Editing a minibinder against an aspartate carbamoyltransferase regulatory chain

The starting design was a 69-residue minibinder built largely from strands, set against the regulatory chain of aspartate carbamoyltransferase from Archaeoglobi.

Target: MNDVKHLVISKIKDGTVIDHITPGLAILVLKILGIKPKSSEAVSMAMNVESAKMGKKDIVKVEGKYIGDQELNKIALIAPEATINLIQNYEIIRKFNVKPPEVVENIIKCPNPNCISNSNEPIKSRFRIFLDESRVKAVCDYCGRKLINLEDYI

Starting binder: NVRITELYIDDGQLTLRYTEDDGTSTLAFYADGKPVAQLITYPDGREVANIITYKDGKKKVRTINLDNN

Modelled complex:
């Protein structure tokens, strides 16, 4: 019985390449995309490689996966310089940079246990987002709590 | 025992998917023959990510719990 599936893919035919990811954070990009050990997507990842624009970067390539707006917003919060390359028939058909949203709701959990968004009331979290020297920072609209490592809260 | 379910190579970067006898499933990424990142789903549904770095000949693992969401 053949239980092993071998795939050798040097280039993706249809899917997404996410370039210029903040070094060390590619694995969280995979989480945002819903990639799991048992899912069937062909996936590759390069970590801490040379980048003319950033010094170092991570890269993710996913076959058969396209990114929705909610995923793009989450990626922009942790990898604000990321470049999205949409691939169809081995060619980039669209290329764009992520843009951090100005406000996010129900994406970040406020770490202040006394924040009203952590109460039993049906109140969605709401954070203002700032891009400061290529680093994304967030401030809770309810309690004013400031966050500087958003990967910990998404 | 480990059962490899997928092997994928892109520009010399190796990706493996495998399942252990207890049902633990792993998506692992390699650089220079060494694991550098893993996504793991345990039989009880817990999910973790390991980020593995090598510094001065020493291996360091950062484990991130992915169970929220």
């Amino acid at each position: 019985m053949n239980d092993v599936k071998h795939l050798v893919i040097s280039k993706i035919k249809d899917g997404t390449v996410i370039d210029h990811i903040t070094p060390g954070l590619a694995i969280l990009v995979l989480k945002i995309l819903g990639i799991k050990p048992k899912s069937s997507e062909a996936v590759s990842m390069a970590m801490n490689v040379e980048s003319a624009k950033m010094g170092k970067k991570d890269i993710v390539k996913v076959e058969g996966k396209y990114i929705g707006d909610q995923e793009l917003n989450k990626i922009a919060l942790i990898a604000p310089e990321a470049t999205i390359n949409l691939i169809q028939n081995y060619e980039i058909i669209r290329k764009f940079n992520v843009k951090p949203p100005e406000v996010v709701e129900n994406i970040i959990k406020c770490p202040n246990p006394n924040c009203i968004s952590n109460s039993n009331e049906p109140i969605k979290s709401r954070f203002r987002i700032f891009l400061d020297e290529s680093r994304v920072k967030a401030v809770c609209d309810y309690c004013g709590r400031k966050l500087i490592n958003l990967e910990d809260y998404i | 025992n480990v059962r490899i379910t997928e092997l994928y190579i892109d520009d010399g970067q190796l990706t493996l998917r495998y399942t252990e006898d207890d049902g633990t499933s792993t998506l692992a990424f390699y650089a220079d023959g060494k694991p550098v990142a893993q996504l793991i789903t345990y039989p009880d549904g817990r999910e973790v990510a390991n980020i593995i770095t090598y510094k001065d000949g020493k291996k360091k693992v950062r484990t991130i719990n992915l169970d929220n969401n």

The binder's first strand made backbone hydrogen bonds with the target's K5 and I9. Its middle strands covered the target's K36 to E41 loop, the strand from V43 to M47, and the helix carrying I27 and L30. All structures and changes in binding here were computed, not measured. Each step edited the baseline, the best design up to that point.

The first step was I4->V, in the binder's first strand, where isoleucine only grazed the target's D3 and V4. Predicted binding hardly moved. Valine still brushed the target's V4, and the binder's E47 gained a salt bridge to the target's K31. A side chain this peripheral probably contributed little, and the baseline kept I4.

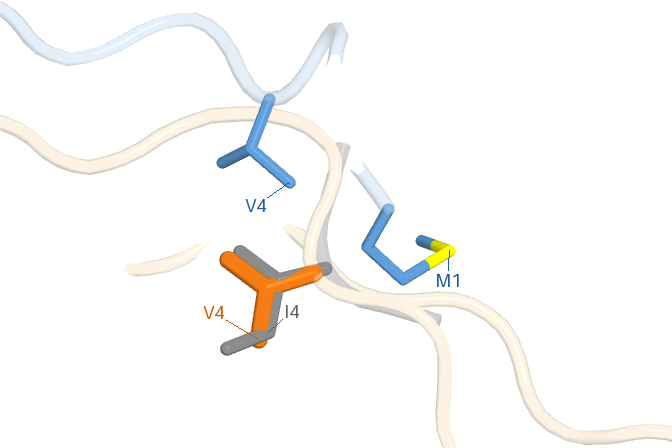
I4->V near the target's M1 and V4, with the old side chain gray, the new one orange and target residues blue. In every panel, a dashed line is a polar contact in that particular model; the discussion ignores those that don't recur across predictions.

Next came L39->I, in the fourth strand, where leucine rested against the target's I27, L30 and P37. Predicted binding went up. Isoleucine kept those partners, and the binder's L27 now reached the target's V43. Beta-branched residues suit strands, which may have helped seat this hydrophobic patch. The edit joined the baseline.

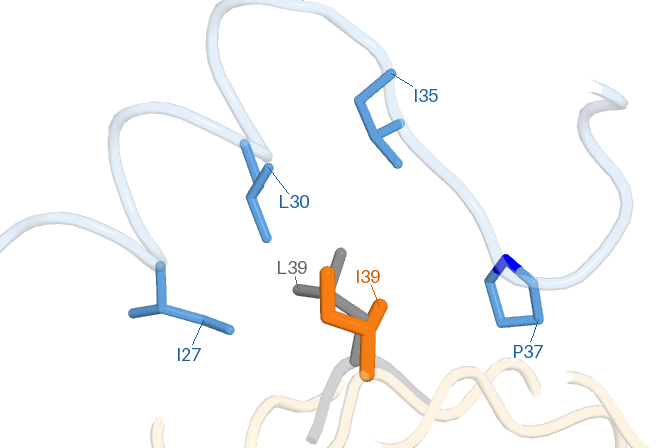
L39->I beside the target's I27, L30, I35 and P37.

F29->N replaced a third-strand ring that lay across the target's L30, V43, S44 and M45. The variant was predicted to bind worse. Asparagine touched only the target's M45 and M47, and the binder's Y8 and T15 lost hold of the target's V43. A small polar group was probably poor cover for this greasy surface.

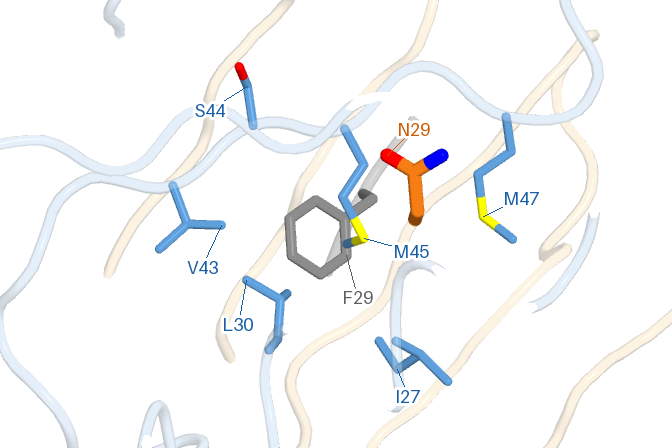
F29->N with the target's L30, V43, S44, M45 and M47.

R17->E reversed a charge in the second strand. Arginine had hydrogen-bonded to the backbone of the target's K36, P37, S39 and E41 and to the S39 side chain, and formed a salt bridge with E41. The modelled grip loosened sharply, and the variant could not be placed reliably. Glutamate cannot donate hydrogen bonds to backbone carbonyls and would likely repel E41.

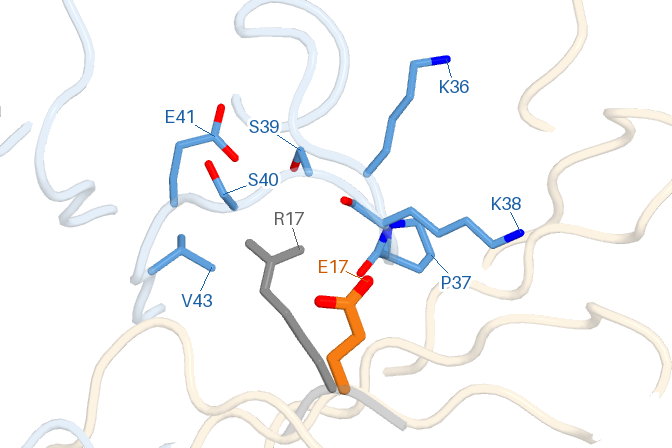
R17->E overlaid on the earlier pose, by the target's K36 to E41 loop.

E6->Q removed a charge from the first strand, where glutamate leaned on the target's H6. This brought tighter predicted binding. Glutamine formed a hydrogen bond to the backbone of the target's S40, plausibly because its amide can donate where a carboxylate cannot. The baseline now carried I39 and Q6.

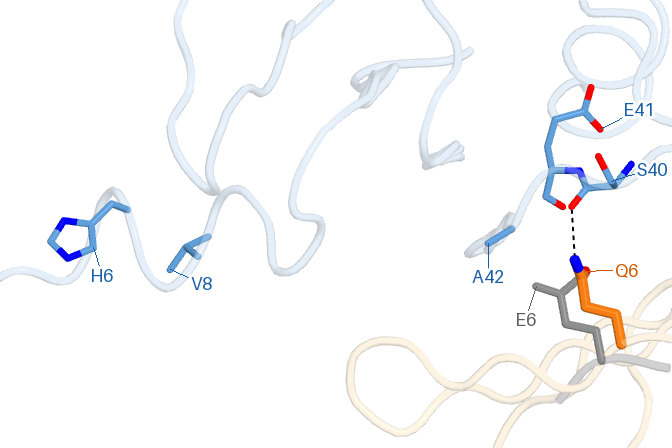
E6->Q among the target's H6, V8, S40, E41 and A42.

I39->R put a long, charged side chain where isoleucine met the target's I27, L30 and P37. Predicted binding fell steeply, and no trustworthy arrangement of the complex emerged. Burying a charge among those nonpolar residues was the likely cost.

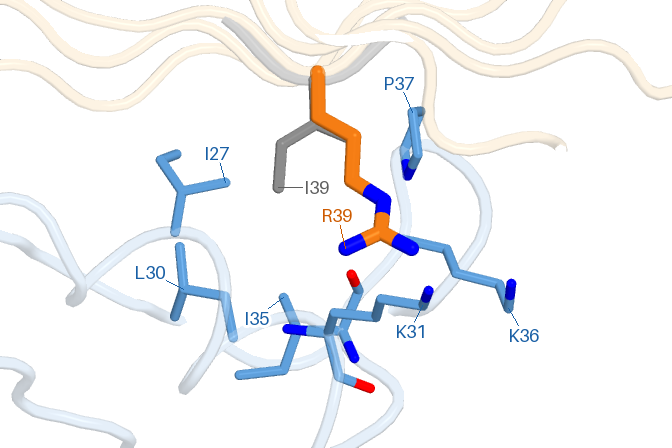
I39->R overlaid on the earlier pose, near the target's I27, L30 and P37.

I51->W enlarged a fifth-strand residue that touched the target's I27. The edit impaired predicted binding. Tryptophan kept that contact and hydrogen-bonded to the backbone of the target's G24, but the binder's V36 and A37 both came away from the target's M47. The bulky ring may have bought its new bond at the expense of neighbouring packing.

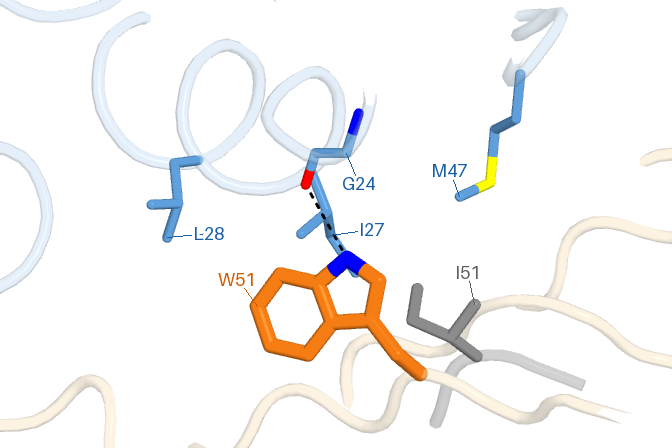
I51->W with the target's G24, I27, L28 and M47.

R17->D placed a short acid where arginine bonded along the target's K36 to E41 loop and nestled against S40. Predicted binding went far down, with no dependable placement for the binder. Aspartate presumably shared glutamate's wrong charge and lack of donors, with even less reach.

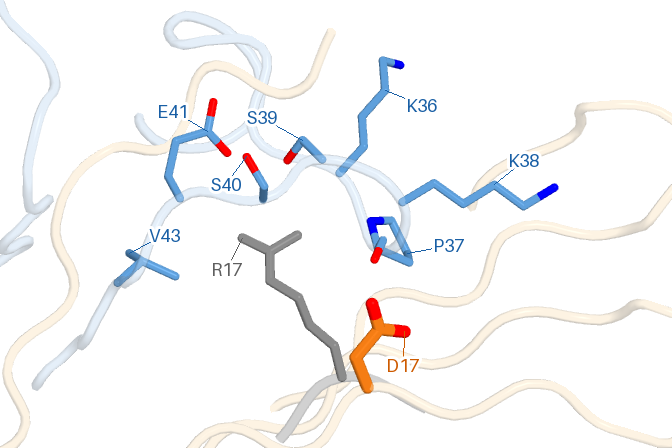
R17->D overlaid on the earlier pose, by the target's K36 to E41 loop.

I39->F offered an aromatic ring to isoleucine's partners, the target's I27, L30 and P37. The modelled interface bound worse. Phenylalanine kept them and added the target's K31, while the binder's A37 slid from the target's M47 to M45. Being hydrophobic was apparently not enough here, and the site seemed to prefer a compact shape.

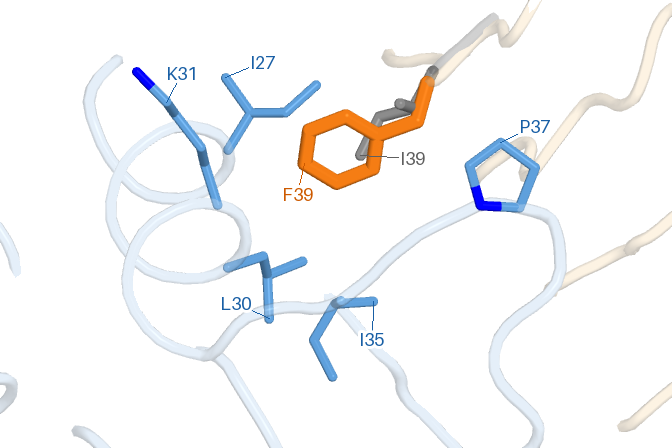
I39->F beside the target's I27, L30, K31, I35 and P37.

Q6->I swapped the amide bonded to the target's S40 backbone for a branched hydrocarbon. The predicted grip loosened greatly. Isoleucine found no lasting partner, the binder's Y8 moved from the target's A42 to S44, and the binder's D10 lost its hydrogen bond to S44. Glutamate had managed without the S40 bond, so that loss alone seems too small an explanation. The position may need a polar side chain to keep the strand seated.

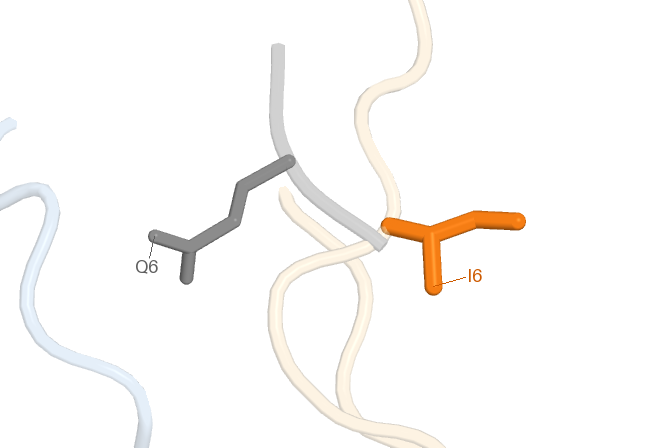
Q6->I with the old binder overlaid on the new pose and no target residue near enough to draw.

F29->I kept the position nonpolar but removed the ring spanning the target's L30, V43, S44 and M45. The result was looser predicted binding. Like asparagine, isoleucine touched only the target's M45 and M47, and the binder's Y8 and T15 again let go of the target's V43. That suggested the ring's size and shape mattered beyond its greasiness.

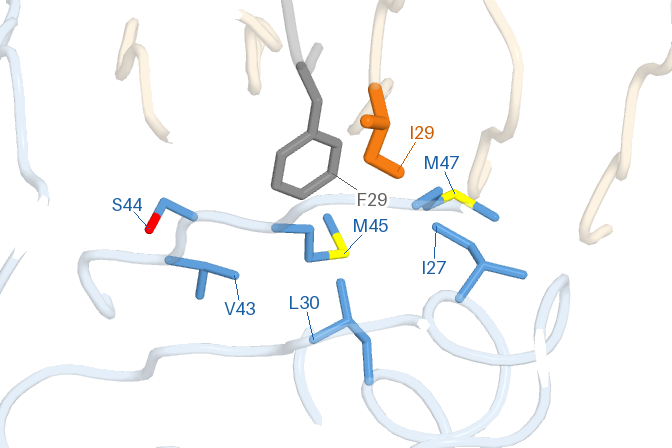
F29->I with the target's L30, V43, S44, M45 and M47.

A37->Q lengthened a small fourth-strand residue that sat against the target's M47. Predicted binding dropped a long way. The binder shifted, leaving glutamine against the target's L86, while the binder's V36 and I51 parted from the target's M47 and I27, respectively. A polar amide was probably unwelcome in the original hydrophobic spot.

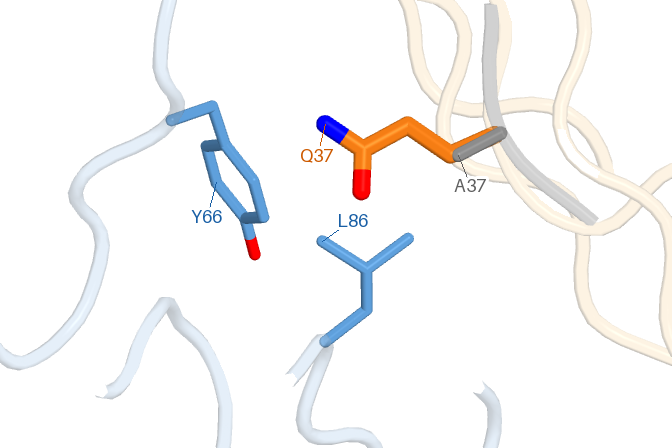
A37->Q near the target's Y66 and L86, with the old binder overlaid on the new pose.

R17->E was then tried on the baseline containing Q6, again replacing the arginine tied into the target's K36 to E41 loop. It severely impaired predicted binding. This time the model placed glutamate against the target's P37 and K38, hydrogen-bonded to the K38 backbone. Arginine's network was gone, as was the bond from the binder's Q6 to the target's S40, and the new contacts evidently could not compensate.

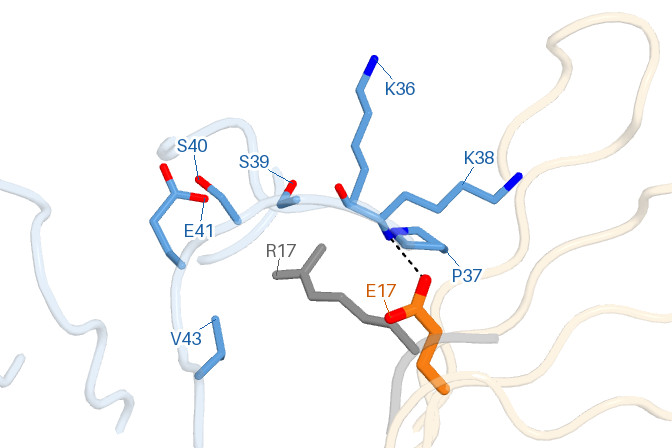
R17->E by the target's K36 to E41 loop and V43.

A37->M gave the alanine beside the target's M47 a long, flexible, nonpolar replacement. Predicted binding went up. Methionine kept M47 and also reached the target's I27 and M45. The binder's A49 and L66 picked up the target's I27 as the binder's I51 left it. Since the similarly sized glutamine had fared badly, the gain probably came from filling this space with something hydrophobic. M37 entered the baseline.

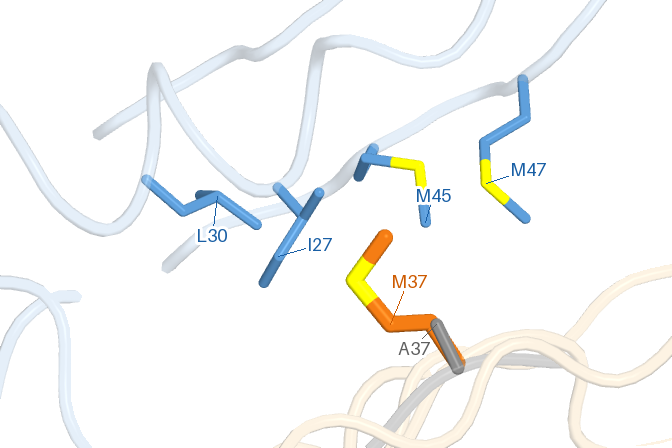
A37->M among the target's I27, L30, M45 and M47.

F29->L tried another aliphatic side chain in place of the ring on the target's L30, V43, S44 and M45. The variant was predicted to bind worse. The binder shifted, with leucine meeting the target's M45, A46 and M47, and the binder's Q6 and Y8 lost their hydrogen bonds to the target's S40 and E63, respectively. Every replacement here had given up L30 and V43, suggesting that the broad ring held the binder in position.

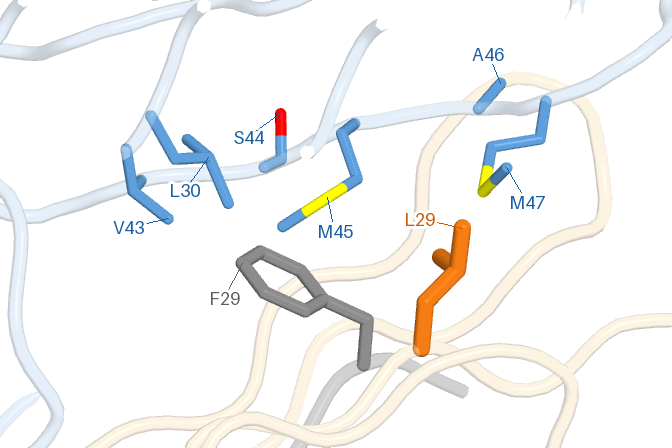
F29->L with the target's L30 and V43 to M47.

L27->A trimmed the binder's third-strand leucine, which lay against the target's P37 and V43. The predicted grip loosened drastically, and the model could not settle the binder convincingly. A methyl group likely left a hole in the middle of the hydrophobic interface.

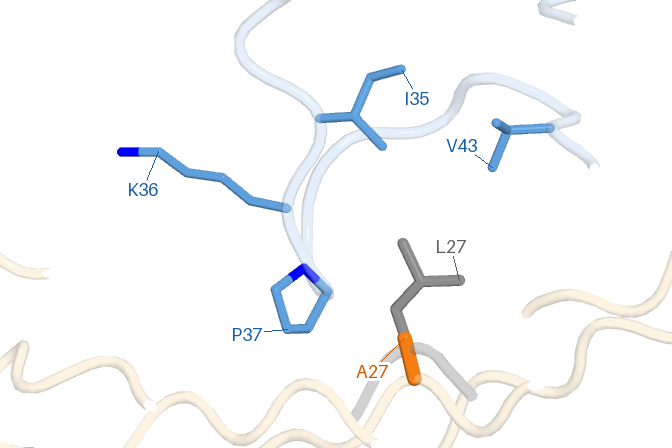
L27->A overlaid on the earlier pose, near the target's I35, K36, P37 and V43.

The best design overall combined L39->I, E6->Q and A37->M. It was predicted to bind far better than the start, with a confidently modelled interface.

Final binder: NVRITQLYIDDGQLTLRYTEDDGTSTLAFYADGKPVMQIITYPDGREVANIITYKDGKKKVRTINLDNN

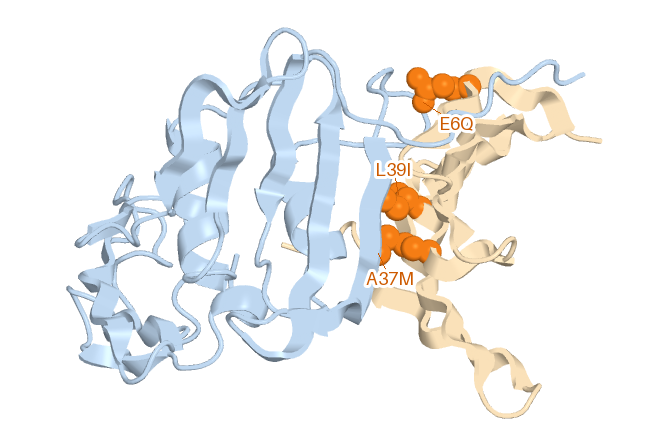
The final complex, with the target pale blue, the binder pale orange and side chains that differ from the start as orange spheres.

The predictions favor close hydrophobic cover of the target's I27, L30, P37, V43, M45 and M47. On the binder, that meant leucine at 27, phenylalanine at 29, a flexible methionine at 37 and a compact isoleucine at 39. Alongside that patch, the target's K36 to E41 loop favored hydrogen-bond donors: arginine at binder position 17, which also paired with E41, and glutamine at 6 for the S40 backbone. The binder's Y8, D10 and T15 added polar contacts to the target's E63, S44, K61 and V43, though no edit tested them directly.

The predictions argue against acids at binder position 17, isoleucine at 6, smaller side chains at 27 or 29, polar or charged groups at 37 or 39, and bulky rings at 39 or 51.